Q: The target is a HigA family addiction module antidote protein from an Alphaproteobacteria bacterium.

Target sequence: MAAMTARHETIKPAHPGEHLREDYIPALKRAGVTLSGLARNLRTSRNNLNLILDARRGVSPEMAVKLAAVFPHTTPEFWANMQSNHDLWLARKTVDTSGITAVAVGQQAV

Starting antibody Fv, numbered sequentially along each chain: VH: EVQLVESGGGLVQPGGSLRLSCAASGYSIDDYATHWVRQAPGKGLEWVARVYEGYDDISYNQKFKGRFTLSVDNSKNTAYLQMNSLRAEDTAVYYCARGALDWWGQGTLVTVSS VL: DIQMTQSPSSLSASVGDRVTITCRSSQSLLYSDGNNYLHWYQQKPGKAPKLLIYTASNLQSGVPSRFSGSGSGTDFTLTISSLQPEDFATYFCSQFLQLPWTFGQGTKVEIK

The two are predicted to dock like this:
Amino acid sequence: MAAMTARHETIKPAHPGEHLREDYIPALKRAGVTLSGLARNLRTSRNNLNLILDARRGVSPEMAVKLAAVFPHTTPEFWANMQSNHDLWLARKTVDTSGITAVAVGQQAV
Amino acid sequence: EVQLVESGGGLVQPGGSLRLSCAASGYSIDDYATHWVRQAPGKGLEWVARVYEGYDDISYNQKFKGRFTLSVDNSKNTAYLQMNSLRAEDTAVYYCARGALDWWGQGTLVTVSS
Amino acid sequence: DIQMTQSPSSLSASVGDRVTITCRSSQSLLYSDGNNYLHWYQQKPGKAPKLLIYTASNLQSGVPSRFSGSGSGTDFTLTISSLQPEDFATYFCSQFLQLPWTFGQGTKVEIK
Repeated sequence: MAAMTARHETIKPAHPGEHLREDYIPALKRAGVTLSGLARNLRTSRNNLNLILDARRGVSPEMAVKLAAVFPHTTPEFWANMQSNHDLWLARKTVDTSGITAVAVGQQAV
Repeated sequence: EVQLVESGGGLVQPGGSLRLSCAASGYSIDDYATHWVRQAPGKGLEWVARVYEGYDDISYNQKFKGRFTLSVDNSKNTAYLQMNSLRAEDTAVYYCARGALDWWGQGTLVTVSS
Repeated sequence: DIQMTQSPSSLSASVGDRVTITCRSSQSLLYSDGNNYLHWYQQKPGKAPKLLIYTASNLQSGVPSRFSGSGSGTDFTLTISSLQPEDFATYFCSQFLQLPWTFGQGTKVEIK
């Protein structure tokens, strides 16, 4: 196996929970809204919100819509795509494809 | 409806103590920061303290040098300001407010006089 | 501490006049999120302050549209486009960028 380029494996996309914690929670605190208040507004438990902020739980499509409603300069796609990019990066590092064989399939018209 | 009601103000001698209450209704006090802000007669506004109950985060204006203590009783949906070692310059109307000071109570007068 | 300075300290105006109040901070109130953390308040005698404008230019719900806020960085303006009898009050700016929260000294608007 040739040495893998470190480039695509060393560029880790942010987890949306980390982004929320680092870039949005400070503004929320400045507005005087607590994590309990955010959780209630999002119709979720404080525990679920904490797991998301700790990057231990993903942002679902439903949560992405709710987050975009709370932070209106964002879109549901902003949150959902960030989660998807993170999940794909992790899957590329952890999924074994050595037994998977490519199939020659004609290109579909687009 | 959102409402904040202060109580516990009154006349107190210098060196005395007083506990103010801020009873919240129409929302859970856990959901927003609670502040105390004071206004001396004919003077401007001065921020005293802030608590974020869910963050275990209490901040004080250093001007008061530990004489004032903010606390919350969630079971009563009420915040408190314990004021000790009171001085004449502490005479003011004391307001509680929430969030980014977007909702205010009507205030309670504290008079410190011999 | 961020110092907040208002001008003028008082003014007299007639109903229907355009009134402009300025507020200057000792350092920029522009945060990295693009917001200026400055609020404007109205206070009538014997009453608590009432929020008019948040984050420099956003009108609080229930506040008449004759009130507007503008400015960025260190220089901010509250404008009342056509003064009404109920606008006779003292106006404060306040910063919410860093602790301690600080207020301008106030501008008293009196009827001429």

A: Every structure and binding effect here is a computed prediction rather than a measurement.

Q: Does VH D31L/Y52L improve binding, or is it a liability?

A: It improves predicted binding and becomes the parent. In CDR-H1, VH L31 gives up a salt bridge to target R40, but keeps its backbone hydrogen bonds to target T34 and lies against S36, G37 and R40. In CDR-H2, VH L52 still covers target K29, G32 and T34, without tyrosine's hydrogen bond to the K29 backbone. Nonpolar contact may offset the lost bonds, though neither mutation can be credited alone.

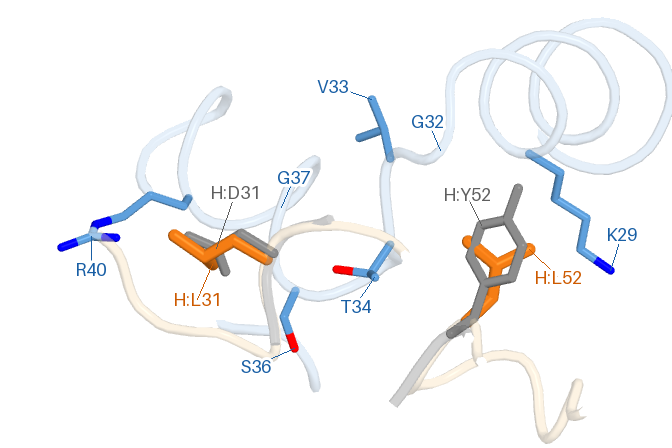
VH D31L/Y52L near target K29, T34 and R40, with old side chains gray, new ones orange and target residues blue. Here and below, any dashes link polar atoms that lie close in one sampled model; a bond that most other predictions lack is treated as absent in the text.

Q: Does VH L52T/VL L97I do anything to binding at all?

A: Yes, it weakens predicted binding. VH T52 only grazes target T34, so it is probably too short for the patch leucine covers. VL I97, in CDR-L3, keeps the backbone hydrogen bond to target R30.

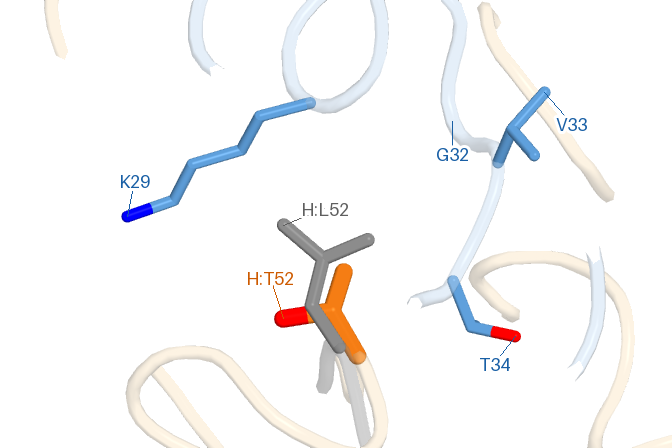
VH L52T beside target K29, G32 and T34.

Q: Should I prioritize VH G54A/Y55I when choosing which binders to make?

A: No, deprioritize it; predicted binding falls sharply, and no reliable complex emerges. In the parent, VH G54 brushes target L35 and R46, while VH Y55 rests against target I25, K29, T34 and L35 and hydrogen-bonds to the V33 backbone. This parent may need the ring, or glycine's flexibility in CDR-H2.

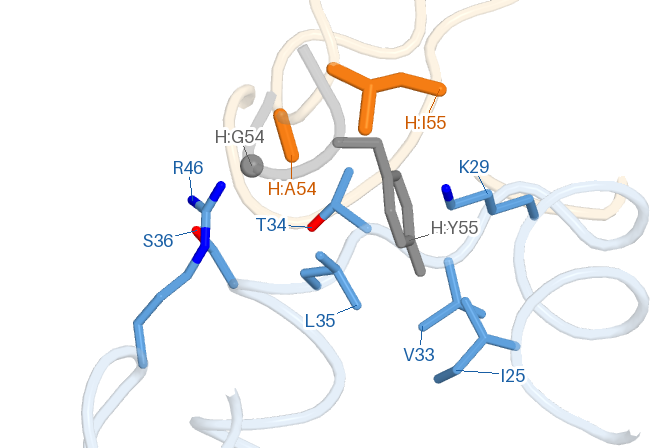
VH G54A/Y55I near target I25, K29, L35 and R46.

Q: Is VH S28A/T34L likely to make the binder stickier toward the target?

A: Yes, it is predicted to be stickier and becomes the parent. Neither CDR-H1 position touches the target consistently, before or after. However, VH E53 gains contact with target T34 and hydrogen bonds to S36, while VH L31 loses a backbone bond to target T34. The effect is presumably indirect, through how the loops sit.

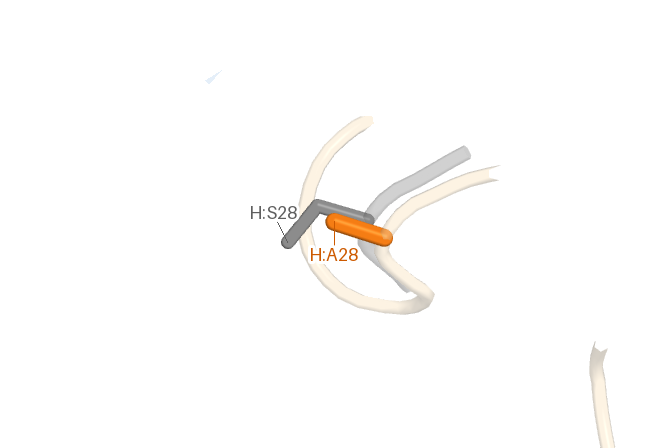
VH S28A, with no target residue close enough to draw.

Q: Does VH L31S/A33I/L52Y/VL F96Y help binding or hurt it?

A: It helps predicted binding, and all four mutations enter the parent. VH S31 hydrogen-bonds to target R40 and restores the backbone pairing with target T34. VH I33 keeps alanine's backbone bond and contact with target G32, offering more nonpolar surface. The returning VH Y52 touches target K29 and T34 and bonds to the L35 backbone. VL Y96, like phenylalanine, only skims target R30.

Nearby, VH A28 meets target R40, VH D30 forms a salt bridge with it, and VH Y32 regains target V33, while VH Y55 leaves target I25 and K29. CDR-H1 seems better seated, but the credit cannot be divided.

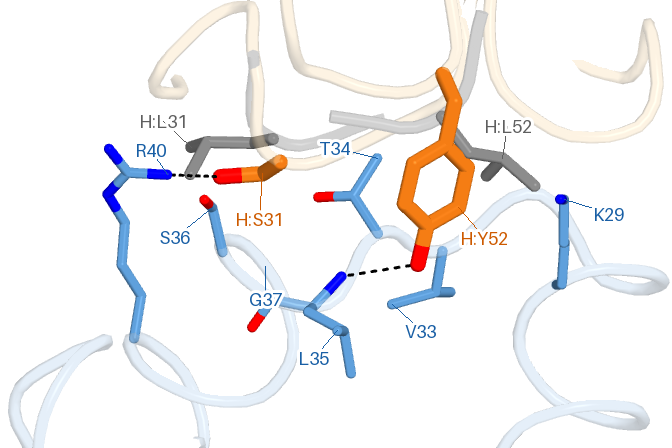
VH L31S/L52Y near target K29, T34, L35 and R40.

Q: Does VH S31F/I33G/D57V/VL Y37L have any effect on binding?

A: Yes, it greatly weakens predicted binding, leaving no dependable arrangement to inspect. It removes the VH S31 hydroxyl that bonds to target R40, the VH I33 side chain over target G32, and the VL Y37 ring against target R30. VH D57 has only a faint contact with target K29 to lose. Any of these losses could contribute.

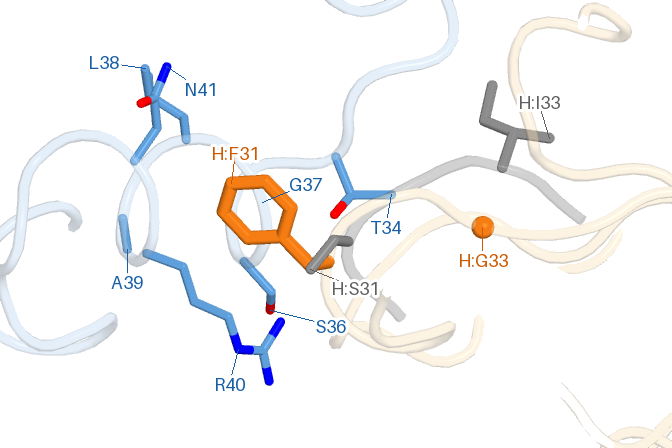
VH S31F/I33G laid onto the parent's pose, near target T34, G37 and R40.

Q: Should VH D30E/I33Q be a priority to make?

A: No, predicted binding drops steeply. VH E30 keeps the salt bridge to target R40 and the backbone bond to target T34, and VH Q33 keeps the contacts with target G32. VH Y52 loses its bond to target L35, which hardly explains so large a drop. A polar amide may be poorly suited to the spot isoleucine fills.

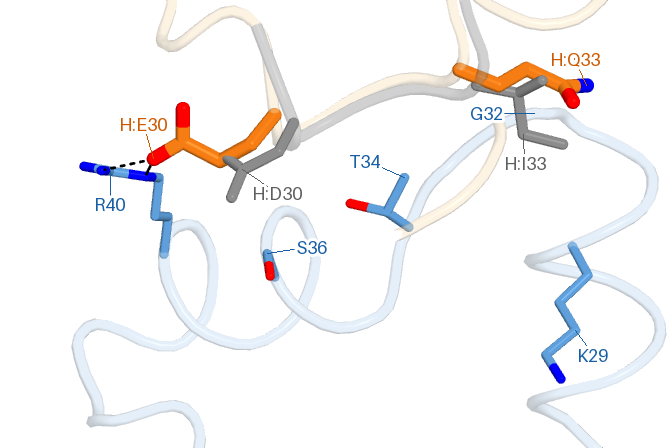
VH D30E/I33Q near target G32, T34 and R40.

Q: Is VH S31G/Y32W/A100V/VL Y37E likely to make the binder stickier?

A: No, it is predicted to be far less sticky. VH G31 keeps its backbone bonds but cannot reach target R40. VH W32 touches target G32 as well as V33, and VH V100, in CDR-H3, still meets target A31. VL E37 gains a salt bridge to target R30, but VL L97 loses its bond to that arginine. The added contacts apparently fail to compensate.

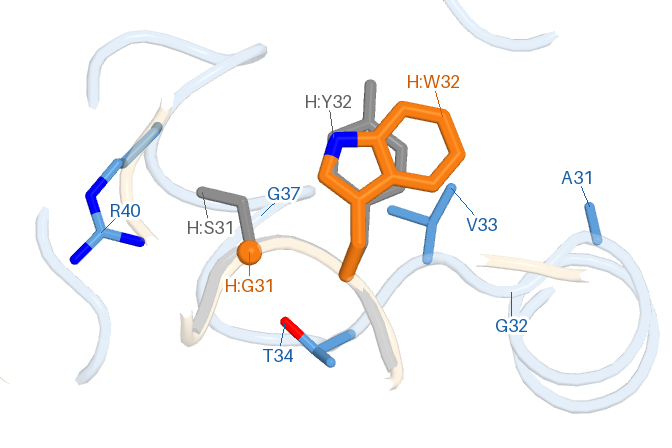
VH S31G/Y32W near target G32, V33, T34 and R40.

Q: Is VL D33N/Q98E an improvement or a liability?

A: Neither; it is about neutral in the predictions, so the parent stays. It removes a negative charge from CDR-L1 and adds one to CDR-L3, at positions with no lasting target contact before or after.

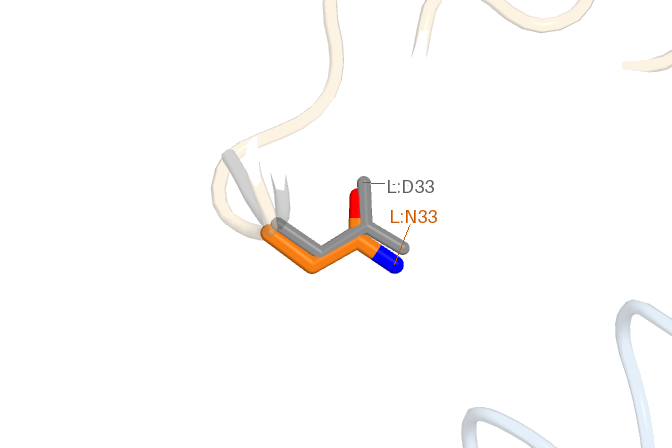
VL D33N, with no target residue near enough to show.

Q: Does VH I33R/VL Y31K do anything to binding?

A: Yes, it weakens predicted binding greatly. VH R33 retains target G32 and adds a bond to the K29 backbone, but VH Y52 and E53 lose their bonds to target L35. VL K31 loses the ring's contact with target R30, which forms a salt bridge with VL D33. Extra positive charge near target K29 and R30 is plausibly unwelcome.

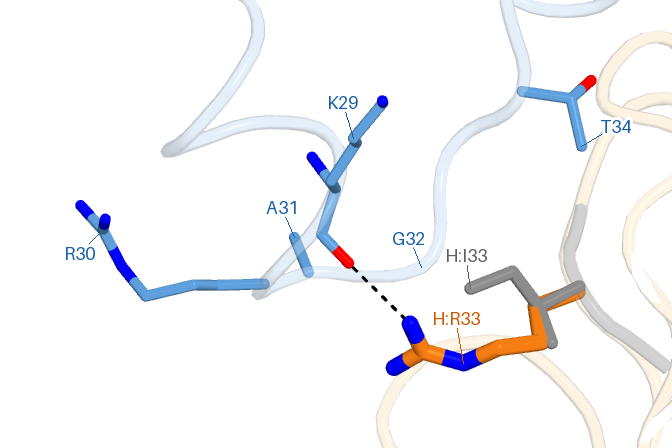
VH I33R beside target K29, R30 and G32.

Q: Should I prioritize VH Y55P/VL Y31F?

A: There is no particular reason to; predicted binding is about unchanged, and the parent stays. VH Y55 no longer has a steady target contact in this parent, nor does proline. VL F31 lies against target R30 as tyrosine does, suggesting that the hydroxyl is dispensable.

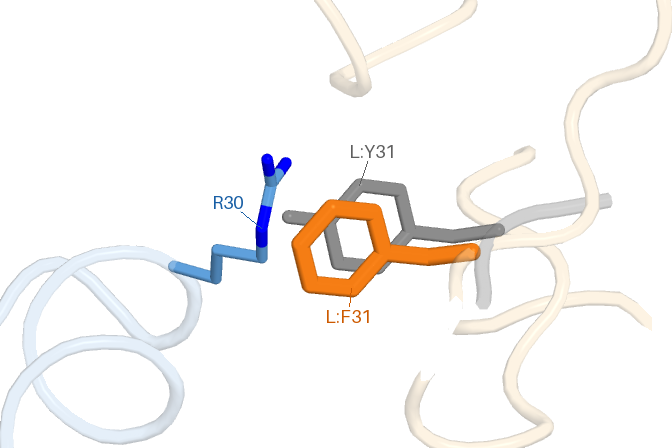
VL Y31F beside target R30.

Q: Would VH S31G/Y32F/I33E/D57N make the binder stickier?

A: No, it is expected to be much less sticky. VH G31 loses the bond to target R40, and VH N57 the faint contact with target K29. VH F32 keeps target V33, and VH E33 keeps target G32, but puts a charge in a formerly nonpolar spot. CDR-H2 may be unsettled, since VH Y52 leaves target K29 and VH E53 loses its bond to the target S36 backbone.

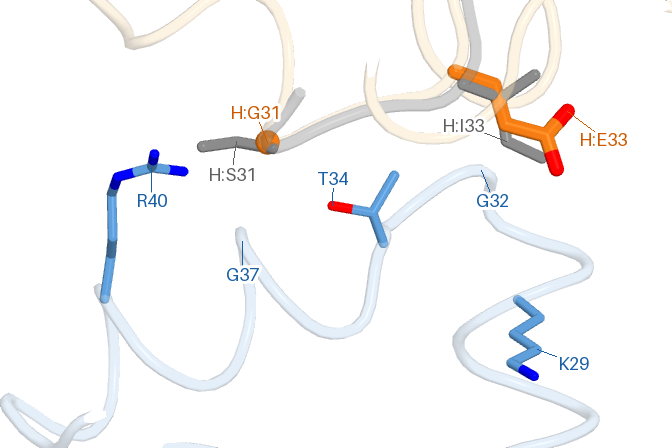
VH S31G/I33E near target K29, G32, T34 and R40.

Q: Does VH S31R/Y52W improve binding, or is it a liability?

A: It is a large predicted liability. VH R31 keeps the backbone bonds to target T34 but brings a positive charge close to target R40, probably causing repulsion. VH W52 spreads over target I25, K29, T34 and L35, and bonds to the V33 backbone instead of L35. Meanwhile VH A28 loses target R40, and VH A100 loses target A31.

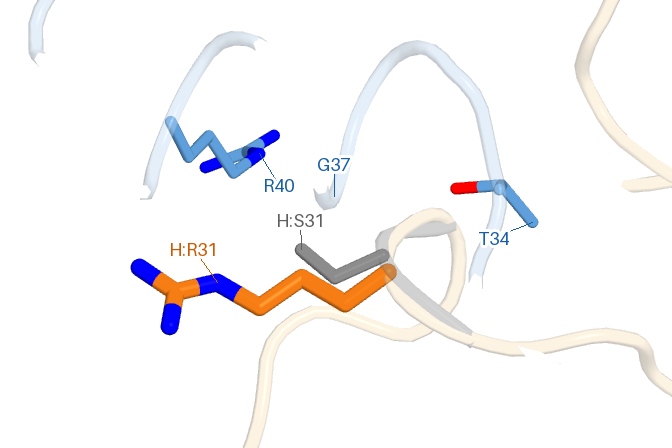
VH S31R beside target T34, G37 and R40.

Q: Does VH Y52W/E53Y change binding at all?

A: Yes, predicted binding is far weaker. VH W52 still touches target K29 and T34 but loses the bond to L35. VH Y53 merely brushes target T34, giving up glutamate's hydrogen bonds to target L35 and S36 and its salt bridge to R46. That loss is a likely cause, although tryptophan also appears in the preceding step's drop.

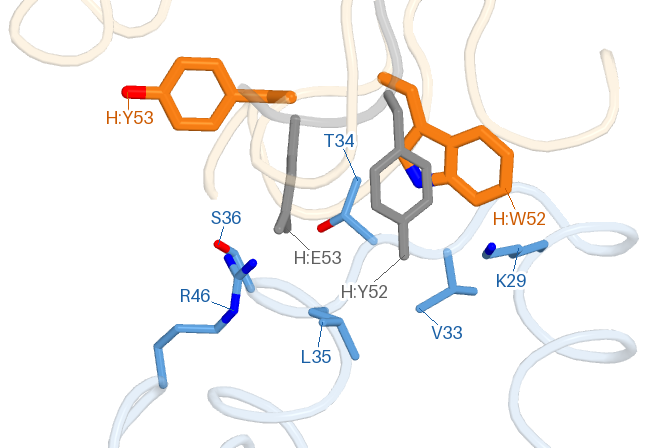
VH Y52W/E53Y near target T34, L35, S36 and R46.

Q: Should I put VH A100K/VL Y37H high on my list?

A: No, predicted binding falls. VH K100 trades alanine's close fit against target A31 for glancing contacts with R30, A31 and G32. VL H37 scarcely reaches target R30, which loses its bond to VL L97 despite gaining a salt bridge to VL D33. Both new side chains seem to fit more loosely.

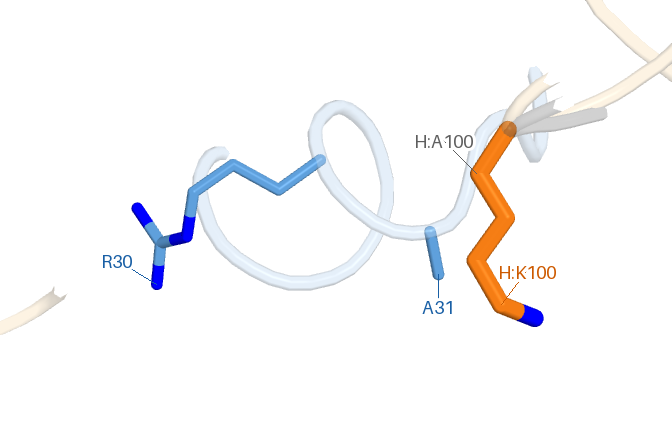
VH A100K beside target R30 and A31.

Q: Is VH G99N/VL Y31P likely to make the binder stickier?

A: No, it is predicted to be less sticky. In CDR-H3, VH N99 bonds to the backbone of target A31, which glycine only brushes. But VL P31 loses contact with target R30, as does the VL L97 backbone. The weakened hold on that arginine may outweigh the new bond.

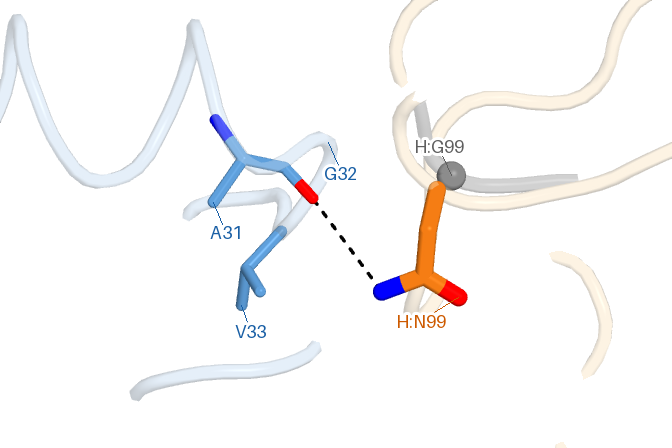
VH G99N near target A31, G32 and V33.

Q: Does VH S31L/I33Y improve binding or impair it?

A: It severely impairs predicted binding, with no trustworthy complex. Leucine cannot make serine's side-chain bond to target R40, yet it is tolerated in earlier parents. That casts suspicion on VH Y33, which may be too bulky against target G32.

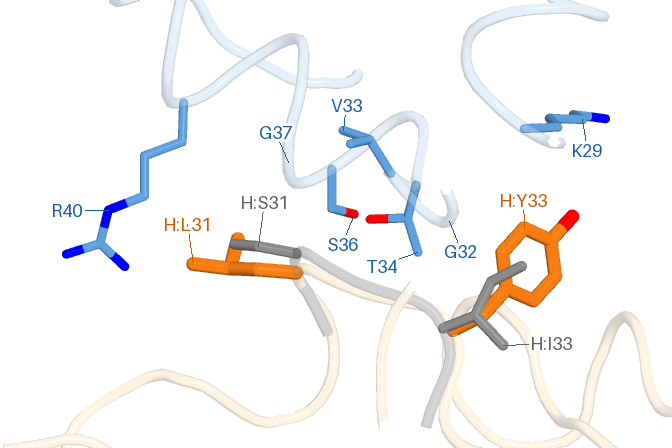
VH S31L/I33Y near target G32, T34 and R40.

Q: Does VH G99L/VL Y31E do anything to binding?

A: Yes, it weakens predicted binding a great deal. VH L99 loses glycine's light touch on target A31 and G32, and VL E31 fails to engage target R30 despite its opposite charge. That arginine bonds to VL D33 and Y37 but loses VL L97. Losing the ring again seems costly, though leucine may share the blame.

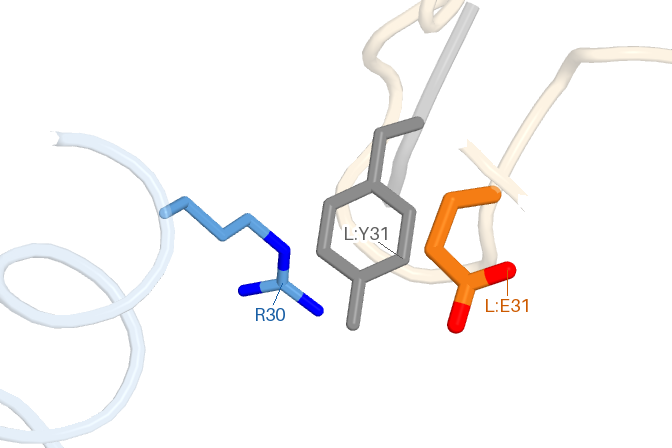
VL Y31E beside target R30.

Q: Which design comes out best?

A: The parent from step 5, carrying VH S28A/D31S/A33I/T34L/VL F96Y, with VH Y52 restored. It is predicted to bind far better than the starting design, with a confidently modelled interface.

Its sequence: VH: EVQLVESGGGLVQPGGSLRLSCAASGYAIDSYILHWVRQAPGKGLEWVARVYEGYDDISYNQKFKGRFTLSVDNSKNTAYLQMNSLRAEDTAVYYCARGALDWWGQGTLVTVSS VL: DIQMTQSPSSLSASVGDRVTITCRSSQSLLYSDGNNYLHWYQQKPGKAPKLLIYTASNLQSGVPSRFSGSGSGTDFTLTISSLQPEDFATYFCSQYLQLPWTFGQGTKVEIK

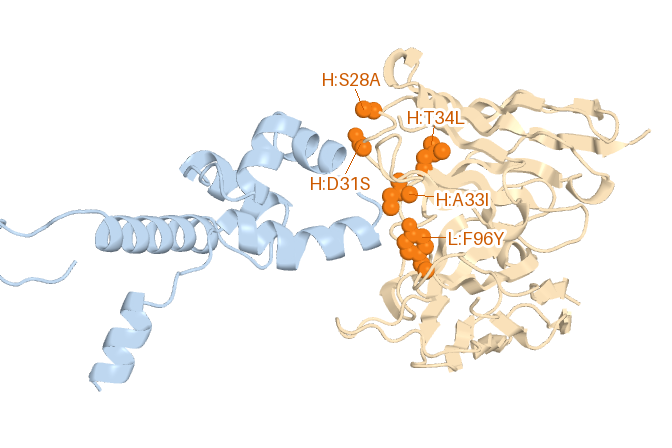
The whole final complex, with the target pale blue, the binder pale orange and side chains that differ from the start as orange spheres.

Q: What does this target want from a binder?

A: The predictions favor backbone pairing between VH 31 and 33 and the target's G32–T34 loop, with side chains suited to the basic helices on either side. That means acidic VH D30 and small, polar VH S31 toward target R40, aromatic VH Y32 against target V33, and nonpolar VH I33 over target G32. VH Y52 covers target K29 and T34, acidic VH E53 engages target S36 and R46, and small VH A100 fits target A31. Target R30 appears to prefer rings at VL 31 and 37, together with the VL L97 backbone bond.

Because the mutations come in groups, these preferences are inferences. The predictions disfavor positive charge at VH 31, 33 or 100, polar or oversized replacements for VH I33, threonine or tryptophan at VH 52, replacing VH G99, and trading the VL rings for charges. An added salt bridge or a broader contact is not enough by itself to raise predicted binding.